Shaping a small binder against an ArsR-type helix-turn-helix protein

The surface that the binder covered was part helix and part sheet, with short loops alongside, and it offered a mixture of hydrophobic side chains, positive charges and exposed backbone. It belonged to an ArsR-type helix-turn-helix domain-containing protein from Bacillota. The binder was a helical miniprotein of 74 residues.

Here is the target: MSEAICDIRCFDSEKVETVQAELAAHNTFAISQLFKVLSDERRFKILYALTKQEQLCVCDLALIIGASVATTSHHLRALSKLSILTHEKVGKMVYYQLDNPVIEQLVLDAVAPEKEVVTYG

And here is the starting design: GLKELIEFLEEILEDDDDEDVEFALIFQAVMEEMEEEDEELQKLKEKLTKAYDSGDISKDLIREIVSILERKAQ

All structures and outcomes came from computation, and none was measured in an experiment. In the starting model, the binder's first helix lay along the target's Ala70, Ser73, His74 and Arg77. Its second ran from the target's strands, at His87 and Val94, past Val58 to Val69, and its third reached the target's Lys92. Each round altered the baseline, meaning the best design so far, and was compared with it. All the changes were made in the binder.

We begin in the second helix with E33D, which was expected to improve binding. Glu33 had only grazed the target's Ser68. The shorter Asp33 settled against Ser68 and Val69 and hydrogen-bonded to the backbone of Val69 and Ala70, while the binder's Glu32 gave up its own bond to Val69. Those target residues begin a helix, where backbone NH groups lack partners, so the aspartate probably served as a well-placed cap. This design became the baseline.

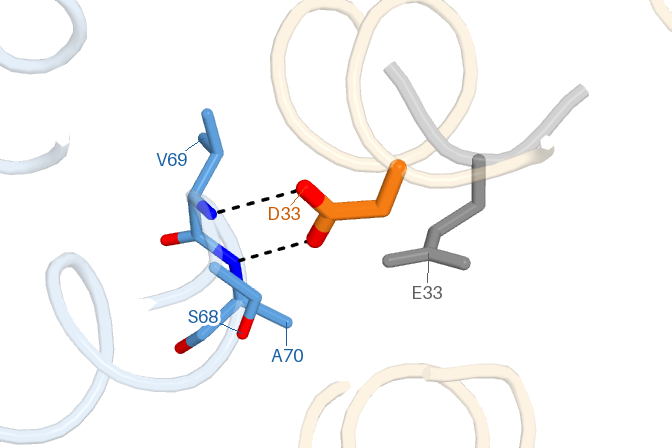
E33D beside the target's Ser68, Val69 and Ala70, with the old side chain in gray, the new one in orange and target residues in blue. Only one of the repeated predictions is pictured each time, with dashes for its possible hydrogen bonds; a bond that most other predictions lack is treated as absent in the text.

Round two combined Q28N in the second helix with K50R in the third, and the prediction was that the binder held the target no differently. Asn28 kept the glutamine's contact with the target's Val58 and its hydrogen bond to the Lys92 backbone, but no longer reached Cys59. Neither side chain at position 50 touched the target consistently. The baseline stayed.

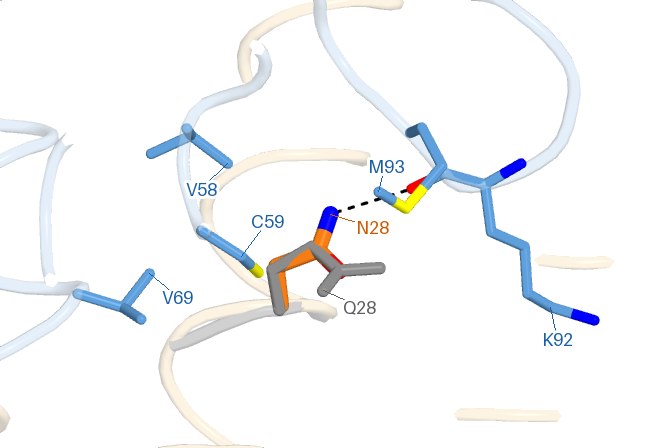
Q28N among the target's Val58, Cys59, Val69, Lys92 and Met93.

Next came L5T, in the first helix, which was predicted to lower affinity. Leu5 had rested on the target's Ala70, and the smaller, more polar threonine hardly reached it. The binder's Asp33 also lost its bond to the Val69 backbone. An alanine offers little surface, so its partner may need the length to come and meet it. Leucine was kept.

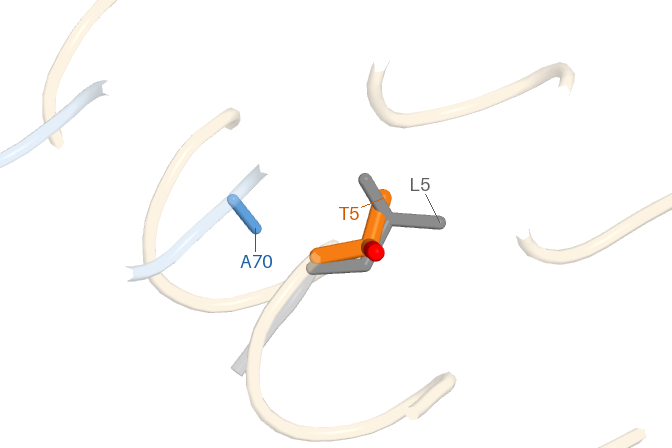
L5T next to the target's Ala70.

Carrying I12Y, D15W and D33L, the binder of round four was expected to be far weaker than the baseline. The model could not place it reliably, so only the old contacts can guide us. Ile12 had brushed the target's Arg77, Asp15 in the first loop had formed salt bridges with Arg77 and Lys81, and Asp33 had bonded to the target's backbone. Losing both carboxylates while adding bulk could have done the damage, but no single change could be blamed.

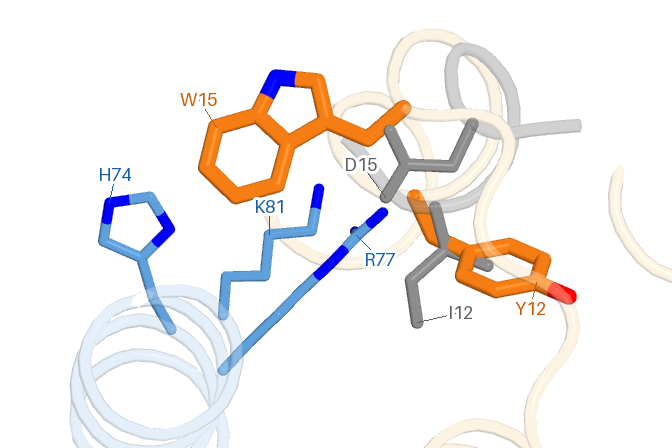
D15W and I12Y near the target's His74, Arg77 and Lys81.

The variant with E19F and E32I, both in the second helix, was predicted to bind about as well as the baseline. Position 19 had no lasting contact with the target before or after. Ile32 touched the target's Val69, as the glutamate had, and added Cys59. The extra hydrophobic contact brought no evident benefit, and neither change was retained.

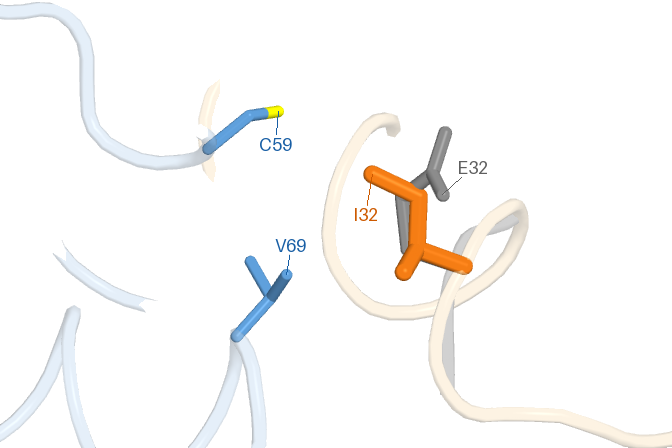
E32I beside the target's Cys59 and Val69.

In round six, D20E was expected to leave binding as it was. Asp20, early in the second helix, had been just within reach of the target's Lys89, and the longer glutamate lay against it and formed a salt bridge. Meanwhile the binder's Leu25 lost touch with Val94. Exposed charges are already well served by water, which may be why the new pair earned so little. Aspartate stayed.

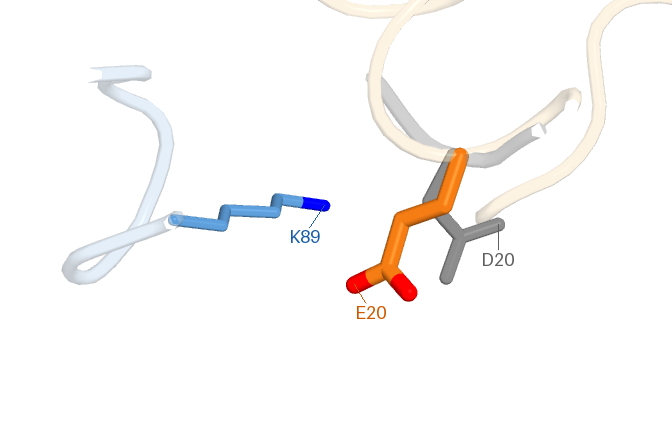
D20E and the target's Lys89.

Round seven brought E4D, V21F and A29L together, and the prediction was much poorer binding, with no dependable placement on the target. In the baseline, Glu4 hydrogen-bonded to the target's Ser68 and Thr71, Val21 sat on His87 and Val94, and Ala29 faced Val69 and Ala70. Larger side chains at 21 and 29 might have propped the second helix away from the surface, although this round could not separate the three changes.

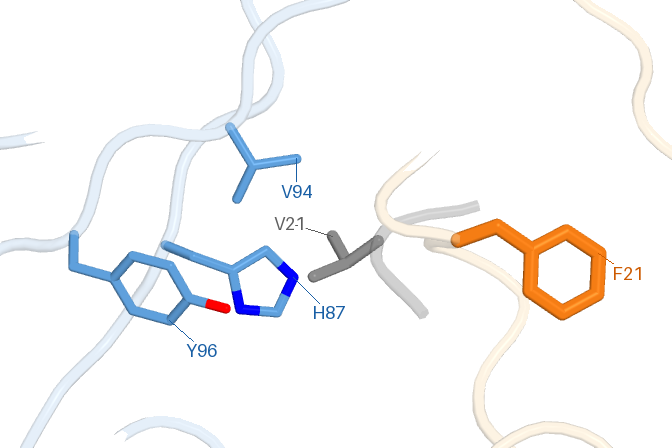
V21F near the target's His87, Val94 and Tyr96.

The pair L5Y and E22N was predicted to reduce affinity. Tyr5 still met the target's Ala70, as leucine had. In the second helix, Asn22 replaced the glutamate's salt bridge to Arg77 with a hydrogen bond, and the binder's Phe8 lost contact with that same arginine. Removing a negative charge beside Arg77 was a plausible cause, but a poor fit of the tyrosine could not be excluded. Both were discarded.

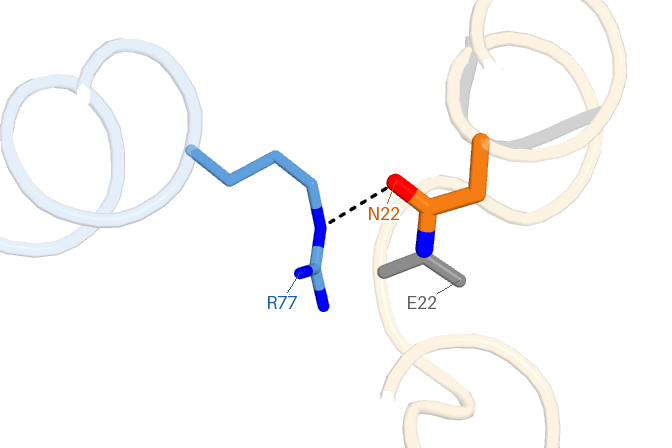
E22N and the target's Arg77.

With F8I, V21T and D33Y, the binder was computed to be much weaker than the baseline. No trustworthy complex emerged. Phe8, in the first helix, had spread across the target's Ala70, Ser73 and Arg77, an area that isoleucine would struggle to cover. Threonine put a hydroxyl where Val21 had met His87 and Val94, and tyrosine removed the carboxylate at 33. Any of these might have contributed.

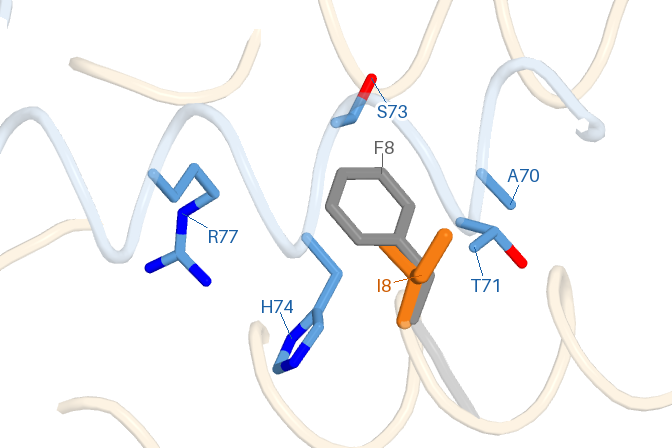
F8I, with the variant laid onto the earlier design's pose, beside the target's Ala70, Thr71, Ser73, His74 and Arg77.

In round ten, the L25V variant was predicted to bind far less avidly than the baseline. From the middle of the second helix, Leu25 had touched Val58, Ser73, Arg77 and Val94, spanning the target's helices and sheet. With valine, the model found no convincing way to seat the binder. Valine is shorter and less comfortable in a helix, so it probably left the center of the interface underfilled. Here one change was enough, and leucine stayed.

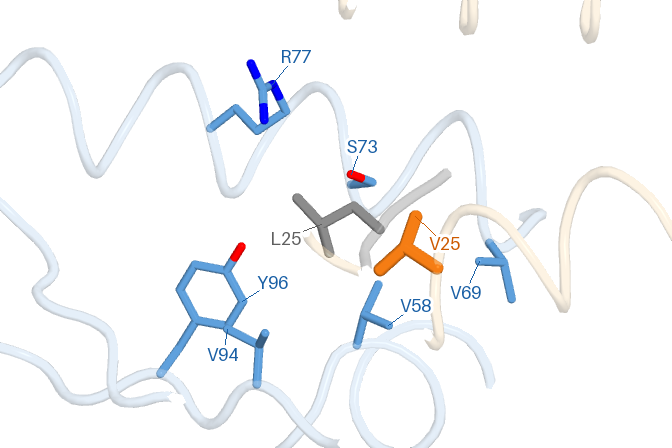
L25V among the target's Val58, Val69, Ser73, Arg77, Val94 and Tyr96.

Together, I12Q and Y52Q were expected to weaken binding greatly. Again the binder's placement was uncertain. Ile12 had made only slight contact with the target's Arg77, though it might have supported the binder's own fold. Tyr52, in the third helix, had lain against Lys89 and Lys92. An aromatic ring can cover the hydrocarbon stems of lysines better than glutamine can, but either change could have been responsible.

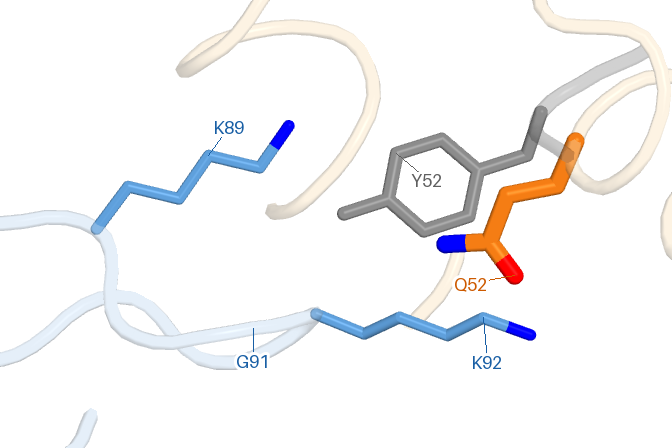
Y52Q near the target's Lys89, Gly91 and Lys92.

Round twelve paired V21I and I26V in the second helix, and the prediction was that the binder held the target better. Ile21 kept the valine's contacts with the target's His87 and Val94 and extended to Lys89. Position 26 had no regular target contact either way. Elsewhere, the binder's Ile12 came onto Arg77 and its Glu32 onto Cys59. Fuller coverage of the sheet was a reasonable explanation, though Val26 might have helped indirectly. Both changes entered the baseline.

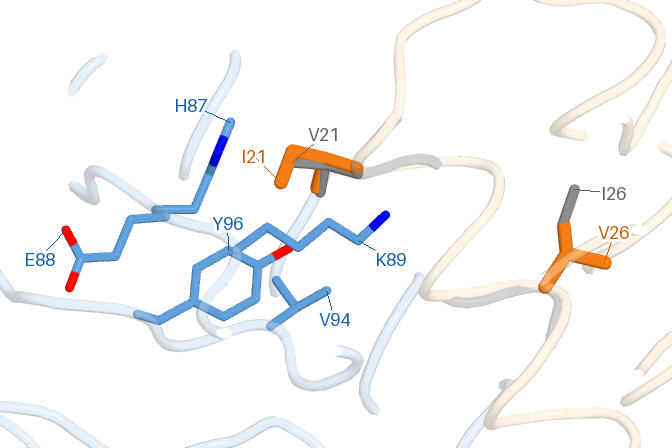
V21I and I26V, with the target's His87, Glu88, Lys89, Val94 and Tyr96.

The variant with D17Q and Q42R was predicted to preserve affinity. In the first loop, Gln17 lay against the target's Lys81, which the aspartate had only skimmed. Position 42, in the third helix, had no persistent contact before or after. A little more contact at the rim apparently made no difference, and the baseline stood.

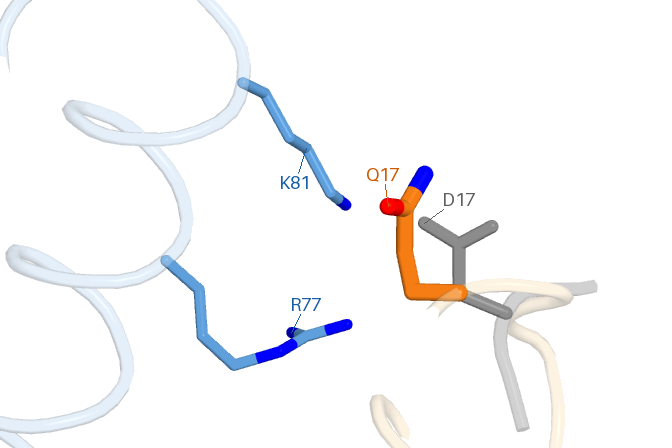
D17Q beside the target's Arg77 and Lys81.

Carrying E4D alone, the binder was expected to be no different in strength from the baseline. Glu4, in the first helix, had hydrogen-bonded to the target's Ser68, and Asp4 bonded to Thr71 instead, trading one hydroxyl for another. This suggested that V21F, A29L or both lay behind the loss in round seven, although the baseline had since moved. Glutamate remained.

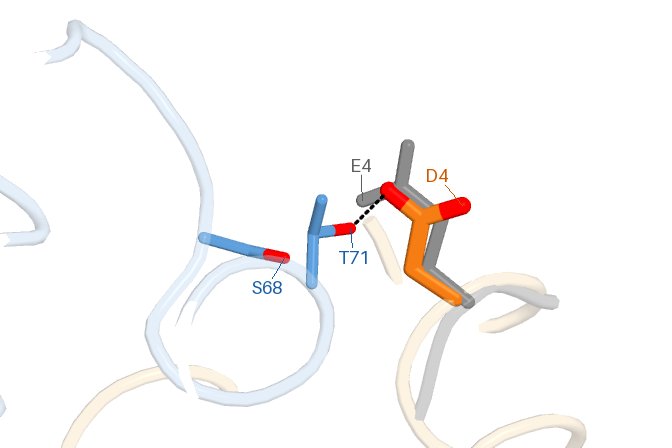
E4D next to the target's Ser68 and Thr71.

In round fifteen, the variant with D17Q, E22D and Q28H was predicted to bind more avidly than the baseline. Gln17 now touched the target's Arg77 as well as Lys81, and Asp22 preserved the salt bridge to Arg77. His28 kept the glutamine's contact with Met93 and its bond to the Lys92 backbone, while shifting from Val58 to Cys59. The binder's Asp15 exchanged its salt bridge with Arg77 for a backbone hydrogen bond, and Ile21 reached Glu88. Since D17Q had done little in round thirteen, the gain may have come from the other changes or from the combination. All three were carried forward.

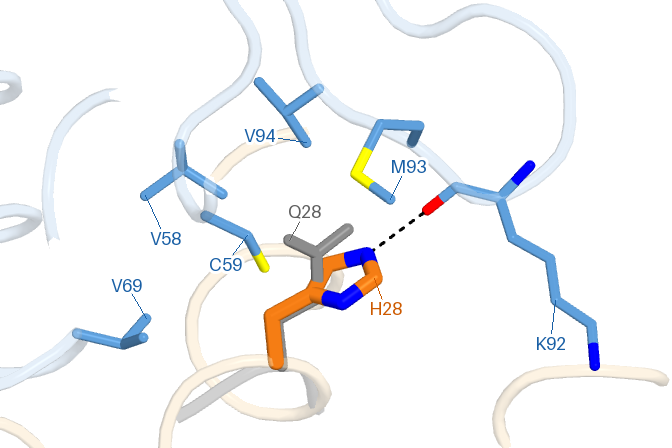
Q28H among the target's Val58, Cys59, Val69, Lys92, Met93 and Val94.

Then came Y52E, which was expected to weaken binding sharply. Tyr52 had rested against the target's Lys89 and Lys92 and hydrogen-bonded to the Lys92 backbone. Glu52 still touched Lys92 and formed a salt bridge with Lys89, but the backbone bond disappeared, as did the contact between the binder's Gln17 and Arg77. Opposite charges apparently could not replace the ring's breadth and reach, a reading that also fitted round eleven. Tyrosine was kept.

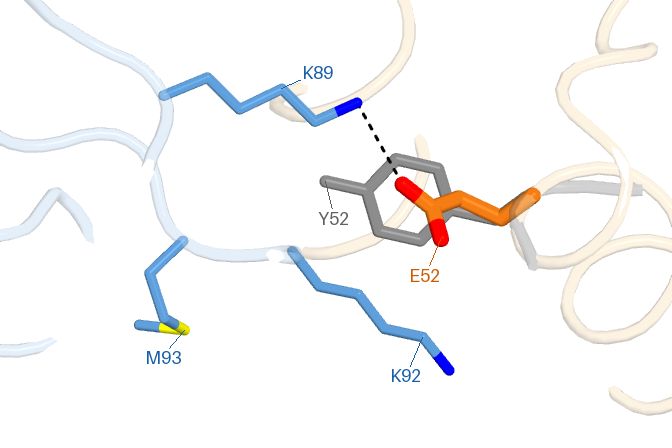
Y52E beside the target's Lys89, Lys92 and Met93.

The best design overall was therefore the one from round fifteen, carrying D17Q, V21I, E22D, I26V, Q28H and E33D. It was predicted to bind far better than the starting design, and its interface was modelled with confidence.

Here is its sequence: GLKELIEFLEEILEDDQDEDIDFALVFHAVMEDMEEEDEELQKLKEKLTKAYDSGDISKDLIREIVSILERKAQ

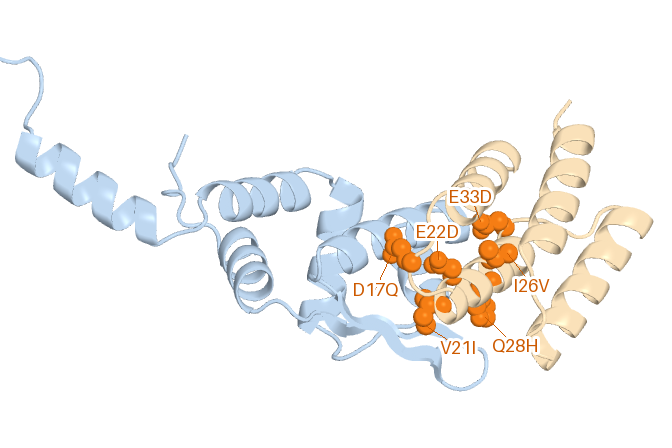
The whole final complex, with the target in pale blue, the binder in pale orange and the side chains that differ from the start as orange spheres.

So what did this target want? The clearest predictions, from single changes, favored a leucine at binder position 25 between the target's Val58, Ser73, Arg77 and Val94, a tyrosine at 52 against Lys89 and Lys92, and a short carboxylate at 33 for the backbone of Val69 and Ala70. They also preferred leucine to threonine at 5, near Ala70.

The grouped changes gave softer advice. They favored isoleucine at 21 on the target's sheet, Phe8 along its helix, a small Ala29 opposite Val69 and Ala70, and acidic residues at 15 and 22 facing Lys81 and Arg77. At 28, the best design had a histidine bonding to the Lys92 backbone. Positions 4, 20 and 32 tolerated the alternatives tried, and added contacts at 20 and 32 brought no predicted gain. Above all, the predictions argued against shortening Leu25, trading Tyr52 for a charge and, less certainly, putting bulky side chains at 21, 29 or 33.